# A minibinder against a helical face of a DjlA domain protein

Let us begin with the surface the binder covers. It is mostly helical, with a hydrophobic patch of leucine, phenylalanine, isoleucine and valine bordered by polar and charged side chains. It belongs to our target, a co-chaperone DjlA N-terminal domain-containing protein from unclassified Bacteroidota.

Here is the target sequence: MNFKDYYTAIGRLVYAIAKADGSIQTEESAKIFHFVISQIVNLEKDSGGTGKNALEAFNTEREFHRLKKMNATVQEAYNGFVDFLDKNKQHFDGKMKKTCLDIMEKVAMAYNGVEDPEKAIIDKVKEKINSI

And here is the starting minibinder, 74 residues long: QSYVKEYLPDDMDSSSQVALAYALIYAAPDDDSDAKELKKILEENEDNLGNLSEEVRKKLYEIMEKMLEKKAQQ

Structure prediction before any mutation:
């Protein structure tokens, strides 16, 4: 499995949640991606890595920014995340699942908690991750 | 395209630069002087990370360009 693709998929997940909230704040984006990148670095260290791939974690922000420029829909971003999960489920271990869920929870809290549109996407992601 | 331009295009906004700066800090050895300078700048500007001044963005760009050039040689 290519970890660049995993980080790109996380960018899609973050975008789906932020877009579902209805706004993408620049100041909150900076704080959110600091957290996202730190969680990815922690996953690499917990998996015996040295942090050499920490720069690849920036692909989360690159994909998020790409989707923002395209004005992608929540559904488009969610579908892109699920496509990654379906193609890589044999390699998507418990640590990778936990990292996605932790990032999703933090992003949801940053974008004004769990409102109805945001709750729907969060529930779908939890269901999907728990089913693979 | 060059390795540097892949990560650091000329039209990068403040939030994207900050995210890249954090990624480079985490990727660097603990004693890297450029990473320490990036961290210092981010700490000094922590209340304005989404809207950094032109002066601060230029300083970040120069340091990050240097760090990326060094990585490209590896």
């Amino acid at each position: 499995m290519n970890f660049k693709d995993y980080y790109t998929a996380i960018g899609r997940l973050v975008y789906a949640i932020a877009k579902a909230d209805g706004s993408i704040q620049t100041e909150e984006s900076a704080k959110i991606f600091h957290f996202v990148i730190s969680q990815i670095v922690n996953l690499e260290k917990d998996s015996g890595g040295t942090g050499k791939n920490a720069l690849e974690a920036f692909n989360t922000e690159r994909e998020f920014h790409r989707l923002k420029k395209m004005n992608a829909t929540v559904q488009e971003a969610y579908n892109g995340f699920v496509d990654f999960l379906d193609k890589n489920k044999q390699h998507f271990d418990g640590k990778m699942k936990k990292t996605c869920l932790d990032i999703m929870e933090k992003v949801a809290m940053a974008y004004n908690g769990v409102e109805d549109p945001e709750k729907a996407i969060i529930d779908k992601v939890k269901e999907k991750i728990n089913s693979i | 395209q060059s390795y540097v331009k892949e990560y650091l295009p000329d039209d990068m906004d403040s939030s994207s630069q900050v995210a890249l700066a954090y990624a480079l800090i985490y990727a660097a050895p603990d004693d890297d002087s450029d990473a320490k300078e990036l961290k210092k700048i981010l700490e000094e500007n922590e209340d304005n990370l989404g809207n950094l001044s032109e002066e601060v963005r230029k300083k970040l760009y120069e340091i990050m360009e240097k760090m990326l050039e060094k990585k490209a040689q590896q």

Every structure and change in binding we discuss is a computational prediction, not an experimental observation.

I will always label target residues as such; all others are the binder's. The binder lays its second helix across the patch, with Ala19, Leu20, Ala23 and Leu24 over target Leu55 and Phe58. Its first helix reaches target Arg62, and a loop meets target Glu27. Each variant is built on and compared with the best design so far, which we call the reference.

## The face of the second helix

Our first variant changes Ser16 to Ala, Tyr26 to His and Gly50 to Ala. It comes out behind in the prediction. Ala16 cannot keep serine's hydrogen bond to target Glu61. Tyr26 hydrogen-bonds to target His34 and spreads over target Ile37, Ser38 and Val41, whereas histidine retains only the valine contact. Ala50 preserves the backbone hydrogen bond to target Glu27, so the losses on the helix are the likelier cause.

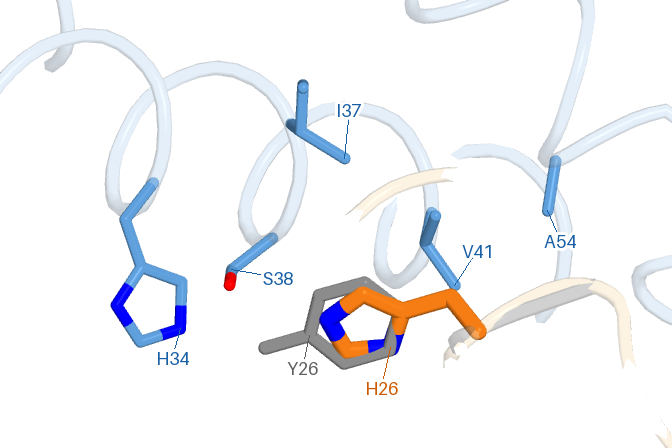
Tyr26 to His, with the old side chain gray, the new one orange, and target residues including His34, Ile37, Ser38 and Val41 blue. These views use one predicted model apiece and draw its polar contacts as dashes; the description keeps to bonds found in a majority of the models.

Now take Asp11 to Glu, Ser16 to Ala and Ala23 to Ile. The prediction puts this variant far behind. Position 11 has no steady partner either way, and the hydrogen bond to target Glu61 disappears again. Isoleucine reaches additional target residues, Ala57 and Phe58, but Ala27 leaves target Ala54 and Glu6 loses its salt bridge to target Arg62. The branched side chain may be wedging the surfaces apart.

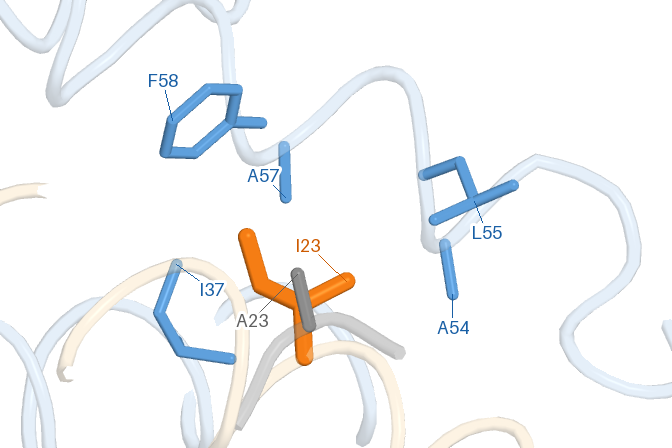
Ala23 to Ile, among target Ile37, Leu55, Ala57 and Phe58.

Tyr22 to Thr, on its own, comes out about level in the prediction. Tyrosine rests against target His34, and threonine touches both that residue and target Ile37. Nearby, Tyr26 moves its hydrogen bond from target His34 to target Ser38, while Ala23 loses target Ile37. It looks like an even trade, and the reference stays as it is.

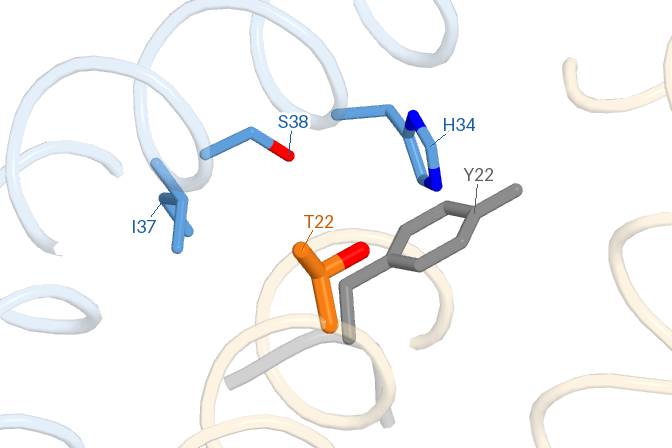
Tyr22 to Thr, beside target His34, Ile37 and Ser38.

With Met12 to Tyr, Ala23 to Trp and Leu24 to Trp, the design falls far behind in the prediction. The original residues cover target Phe58, Ile37 and Leu55, but the variant has no reliable bound arrangement, so we cannot read its contacts. Adjacent tryptophans plausibly demand more room than this patch offers.

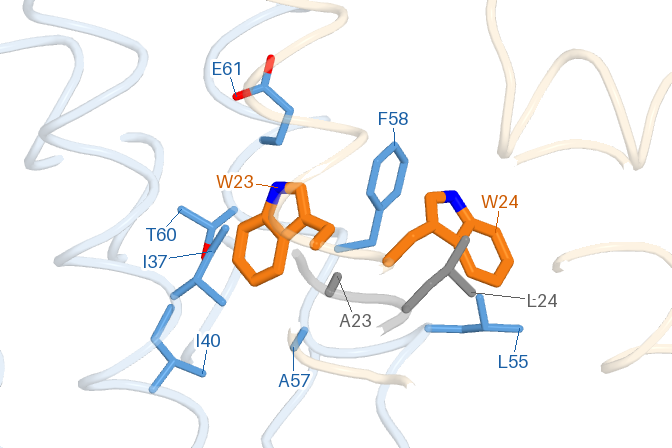
Ala23 to Trp and Leu24 to Trp, with target residues including Ile37, Leu55 and Phe58.

## Contacts along the first and second helices

Changing Glu6 to Lys leaves the prediction essentially unchanged, and the substitution is not kept. The salt bridge to target Arg62 gives way to a backbone hydrogen bond with the same residue. You might expect a charge reversal beside arginine to be costly; that it is tolerated suggests this salt bridge contributes little.

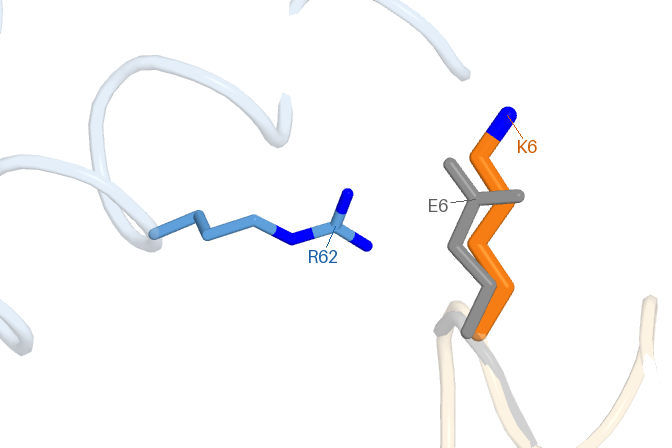
Glu6 to Lys, next to target Arg62.

Next comes Ser15 to Val, which comes out ahead in the prediction. Serine lies against target Ala30, while valine settles against target Thr26 and Ser29. Its methyl groups probably give this edge of the site a better nonpolar surface to pack with. Asp13 also ends up near the like-charged target Glu61, evidently without cancelling the gain. We carry Val15 forward in the new reference.

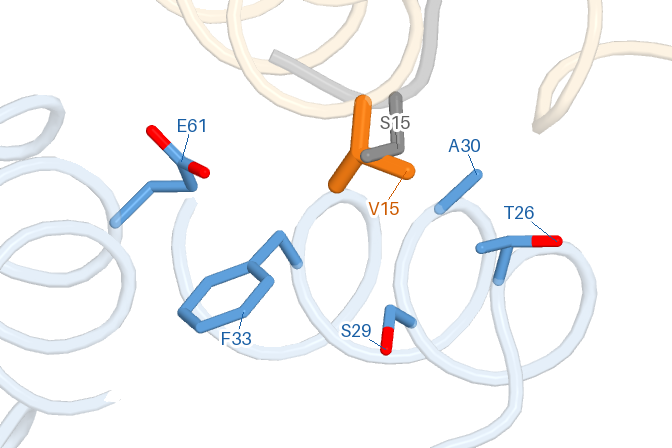
Ser15 to Val, with target Thr26, Ser29, Ala30, Phe33 and Glu61.

Combine Asp11 to Ser, Tyr22 to Asn and Leu24 to Gly, and the predicted result is far behind. In the reference, Tyr22 meets target His34, Leu24 meets target Leu55, and Asp11 has no lasting contact. The variant cannot be placed with confidence. Glycine both removes a hydrophobic side chain and tends to loosen helices, which makes it a reasonable suspect, though it is not tested alone.

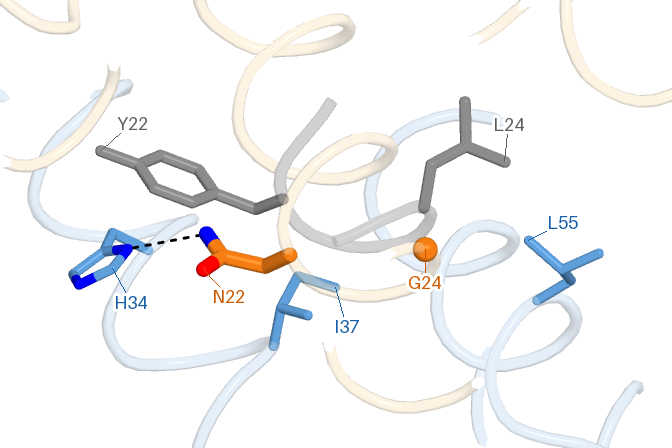
Tyr22 to Asn and Leu24 to Gly, near target His34, Ile37 and Leu55.

The single substitution Ala19 to Tyr lands far behind in the prediction. Alanine's methyl group sits against target Phe58 and Glu61, and with tyrosine no dependable complex emerges. Here the responsible position is clear. My inference is that the helix lies too close to the target at this point to admit an aromatic ring.

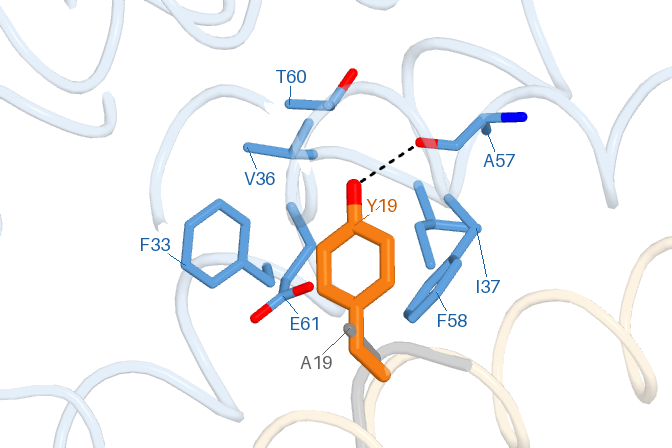
Ala19 to Tyr, amid target residues including Phe33, Ile37, Phe58 and Glu61.

## The loop beside target Glu27 and Lys31

For Glu46 to Asp, the prediction is roughly a tie. Glutamate has no steady contact with the target, and aspartate only grazes target Lys31. Exchanging one acid for another at the fringe seems to matter little, and the reference keeps Glu46.

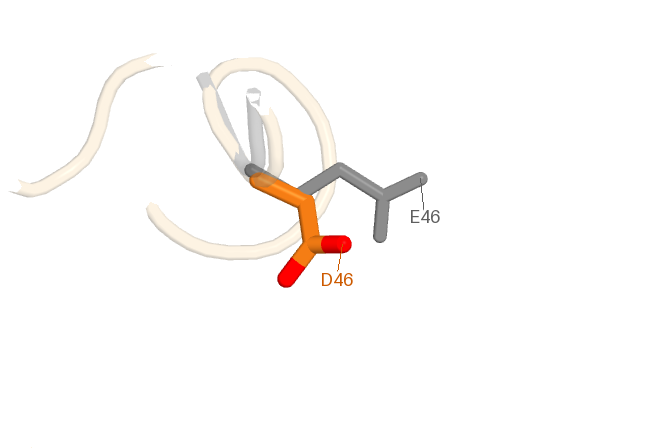
Glu46 to Asp, with no target residue near enough to be drawn.

Further along the loop, Gly50 to Met comes out behind in the prediction. In the current reference, glycine just brushes target Thr26, Glu27 and Ala30. Methionine lies against target Gln25, Glu27, Ser29 and Ala30, while Val15 exchanges target Thr26 for target Phe33. The added contacts do not explain the setback; perhaps methionine disturbs Val15, or the loop prefers glycine's backbone freedom.

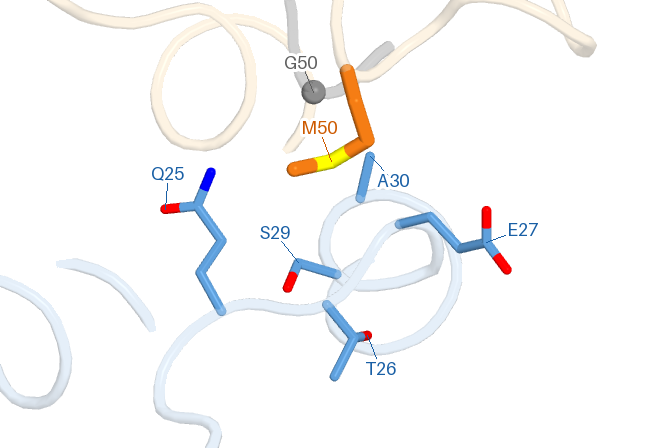
Gly50 to Met, alongside target Gln25, Thr26, Glu27, Ser29 and Ala30.

## Around target Leu55, Phe58 and Glu61

Consider Val15 to Leu, Leu20 to Thr and Leu24 to Met. Together they come out far behind in the prediction. The reference residues meet target Thr26 and Ser29, target Phe58 and target Leu55, respectively, but the variant's position on the target is uncertain. Threonine is shorter, more polar and less suited to a helix than leucine, which could matter, although any of the three may contribute.

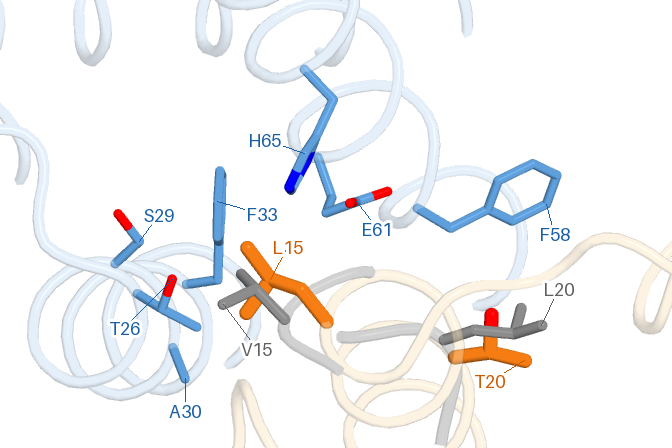
Val15 to Leu and Leu20 to Thr, with target residues including Thr26, Ser29 and Phe58.

Asp13 to Glu puts the design behind in the prediction. Aspartate sits near the negative target Glu61, whereas glutamate forms a salt bridge with target Lys68, which sounds favorable. However, Met12 leaves target Phe58 and Leu8 takes up contact with that ring. The rearrangement may cost more than the charge pair returns.

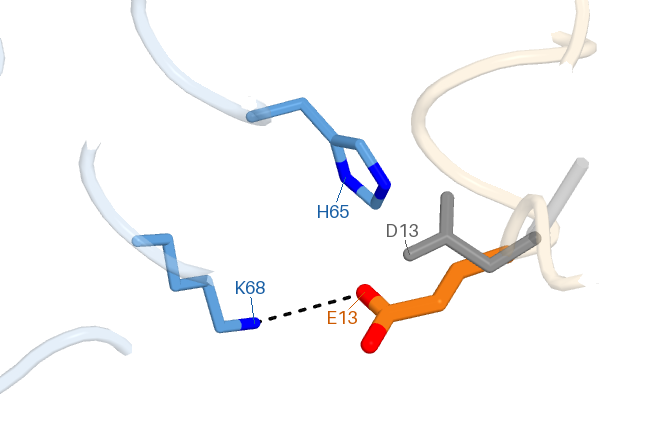
Asp13 to Glu, near target His65 and Lys68.

Another variant joins Glu6 to Asp, Leu20 to Ile and Tyr26 to Asp. It trails far behind in the prediction. In the reference, Glu6 pairs with target Arg62, Leu20 touches target Phe58, and Tyr26 covers target His34, Ile37, Ser38 and Val41. We have no trustworthy complex for comparison, but a short, charged aspartate seems a poor replacement for a ring over partly hydrophobic ground.

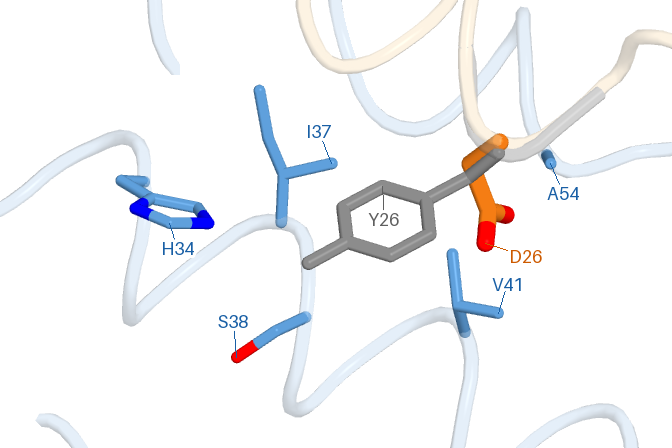
Tyr26 to Asp, laid onto the reference's pose, with target residues including His34, Ile37, Ser38 and Val41.

When the only substitution is Ala23 to Thr, the variant comes out behind in the prediction. Alanine fits against target Ile37, Leu55 and Phe58. Threonine keeps the leucine and phenylalanine, but both it and Tyr26 lose target Ile37. Even a modest branch carrying a hydroxyl appears to disturb the fit here.

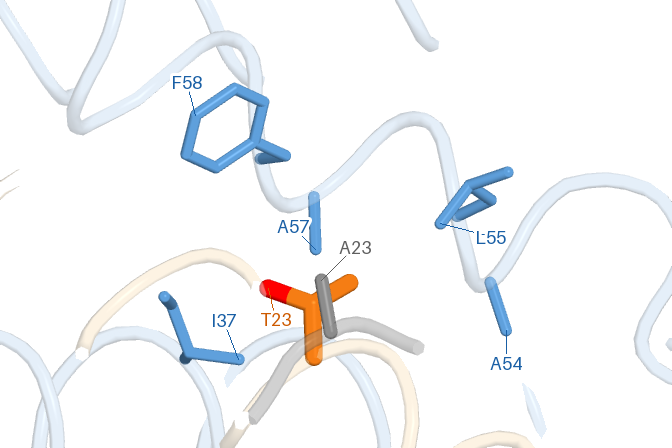
Ala23 to Thr, among target Ile37, Ala54, Leu55, Ala57 and Phe58.

Now we have Leu20 to Met, Leu24 to Tyr and Asp47 to Asn, which the prediction places far behind. Locally, little changes: Met20 still meets target Phe58, Tyr24 still meets target Leu55, and Asn47 gains a faint touch on target Glu27. But Tyr7, Met12 and Ala19 all lose target Phe58, with Tyr7 picking up target Glu56. The damage probably lies in these neighbors.

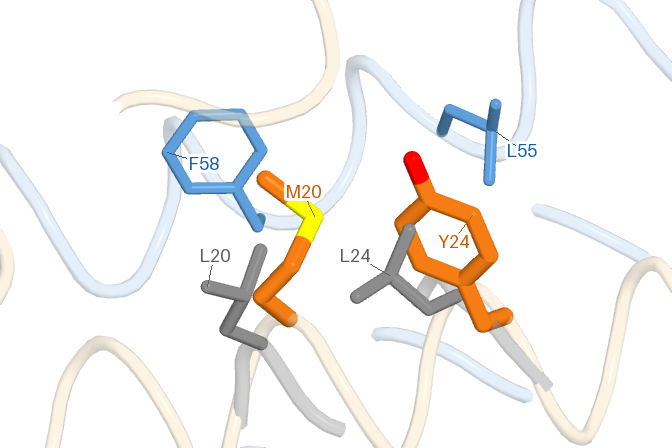
Leu20 to Met and Leu24 to Tyr, opposite target Leu55 and Phe58.

Tyr3 to Asn, Tyr7 to Met and Ala23 to Gly together leave the design far behind in the prediction. Tyr3 only skims target Leu55 in the reference, but Tyr7 lies against target Leu55, Phe58 and Arg62 and hydrogen-bonds to target Glu56. No convincing bound structure emerges for the variant. Removing that ring along with the methyl group of Ala23 may leave too little covering the hydrophobic patch.

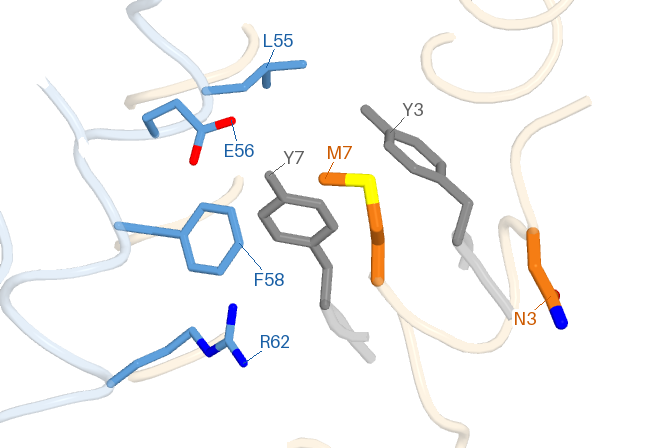
Tyr7 to Met and Tyr3 to Asn, with target Leu55, Glu56, Phe58 and Arg62.

## The second helix and its flanks

Ala27 to Asp comes out about even in the prediction. Alanine touches target Ala54; aspartate keeps that contact, adds target Leu55 and hydrogen-bonds to the leucine's backbone. The cost of drawing a charged group partly out of water may offset the new bond. Ala27 remains in the reference.

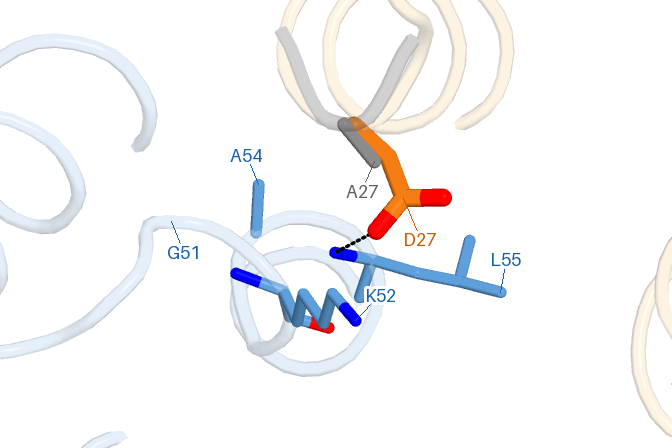
Ala27 to Asp, beside target Gly51, Lys52, Ala54 and Leu55.

Combine Gln1 to Ser, Tyr22 to Thr and Glu46 to Phe, and the design moves ahead in the prediction. Position 1 has no steady contact before or after. Thr22 again adds target Ile37 to the contact with target His34, while Tyr26 shifts its hydrogen bond to target Ser38 and lets go of the isoleucine. Unlike glutamate, Phe46 rests on target Lys31, and Leu49 joins it.

Lysine's long hydrocarbon stem makes a good partner for such side chains. Since Thr22 alone is neutral in the starting design, the loop packing is an attractive explanation, but no variant isolates it. All three substitutions enter the reference.

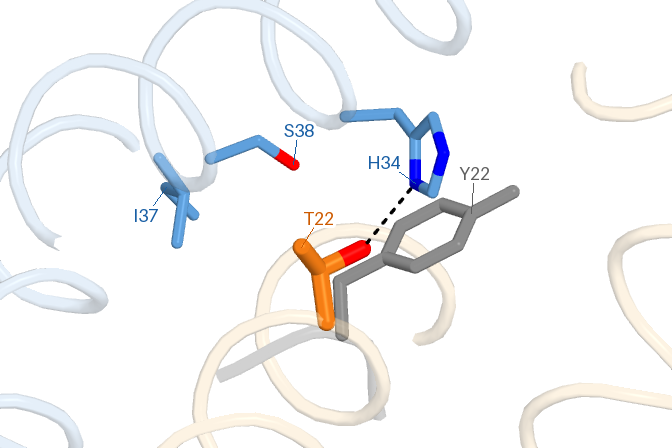
Tyr22 to Thr in this combination, with target His34, Ile37 and Ser38.

With Leu20 to Gln, Leu24 to Phe and Lys71 to Arg, the variant comes out far behind in the prediction. Each position keeps its partner: target Phe58 for Gln20, and target Leu55 for Phe24 and Arg71. Yet Met12 and Ala19 lose target Phe58, Ala23 loses target Leu55, and Glu6 approaches the like-charged target Glu56. Replacing the leucines may again be altering how the whole helix sits.

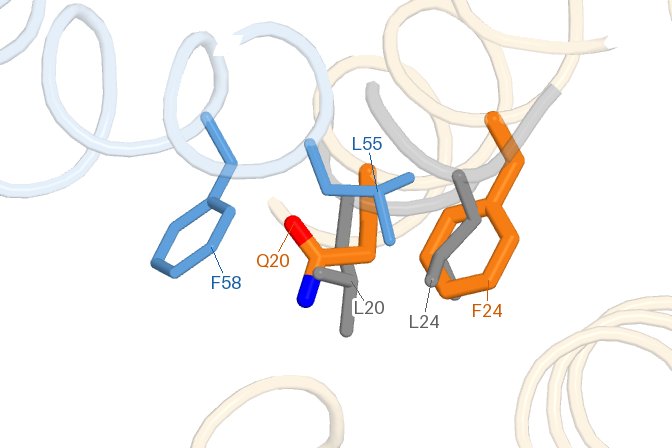
Leu20 to Gln and Leu24 to Phe, facing target Leu55 and Phe58.

## The interface as a whole

The best design overall carries Gln1 to Ser, Ser15 to Val, Tyr22 to Thr and Glu46 to Phe. It comes out far ahead of the starting design in the prediction, and its interface is modelled with confidence.

Here is its sequence: SSYVKEYLPDDMDSVSQVALATALIYAAPDDDSDAKELKKILEENFDNLGNLSEEVRKKLYEIMEKMLEKKAQQ

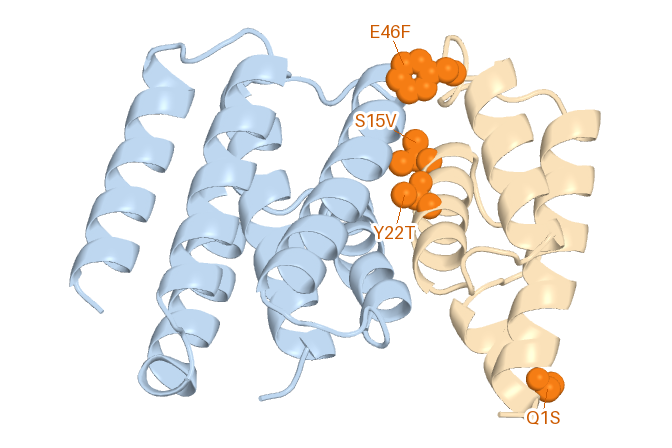
The whole final complex, with the target pale blue, the binder pale orange, and side chains that differ from the start as orange spheres.

So what does this target want from a binder? The predictions favor a close, hydrophobic fit around target Leu55 and Phe58. That means alanine at positions 19 and 23, where single larger replacements fall behind. It also seems to mean leucine at 20 and 24, supported by Tyr7 and Met12. Every variant that alters one of these four falls far behind, although each carries other substitutions too.

Around that center, the predictions favor valine at 15, against target Thr26 and Ser29. The best design also keeps Ser16 as a hydrogen-bond partner for target Glu61, holds Tyr26 over target Ser38 and Val41, and sets Phe46 against target Lys31, though the support for these comes from combined substitutions. Positions 6, 22 and 27 each tolerate a quite different side chain.

The predictions argue against bulk where the helix lies closest to the target, against methionine in place of Gly50, and against gaining a contact at the expense of the existing packing around target Phe58.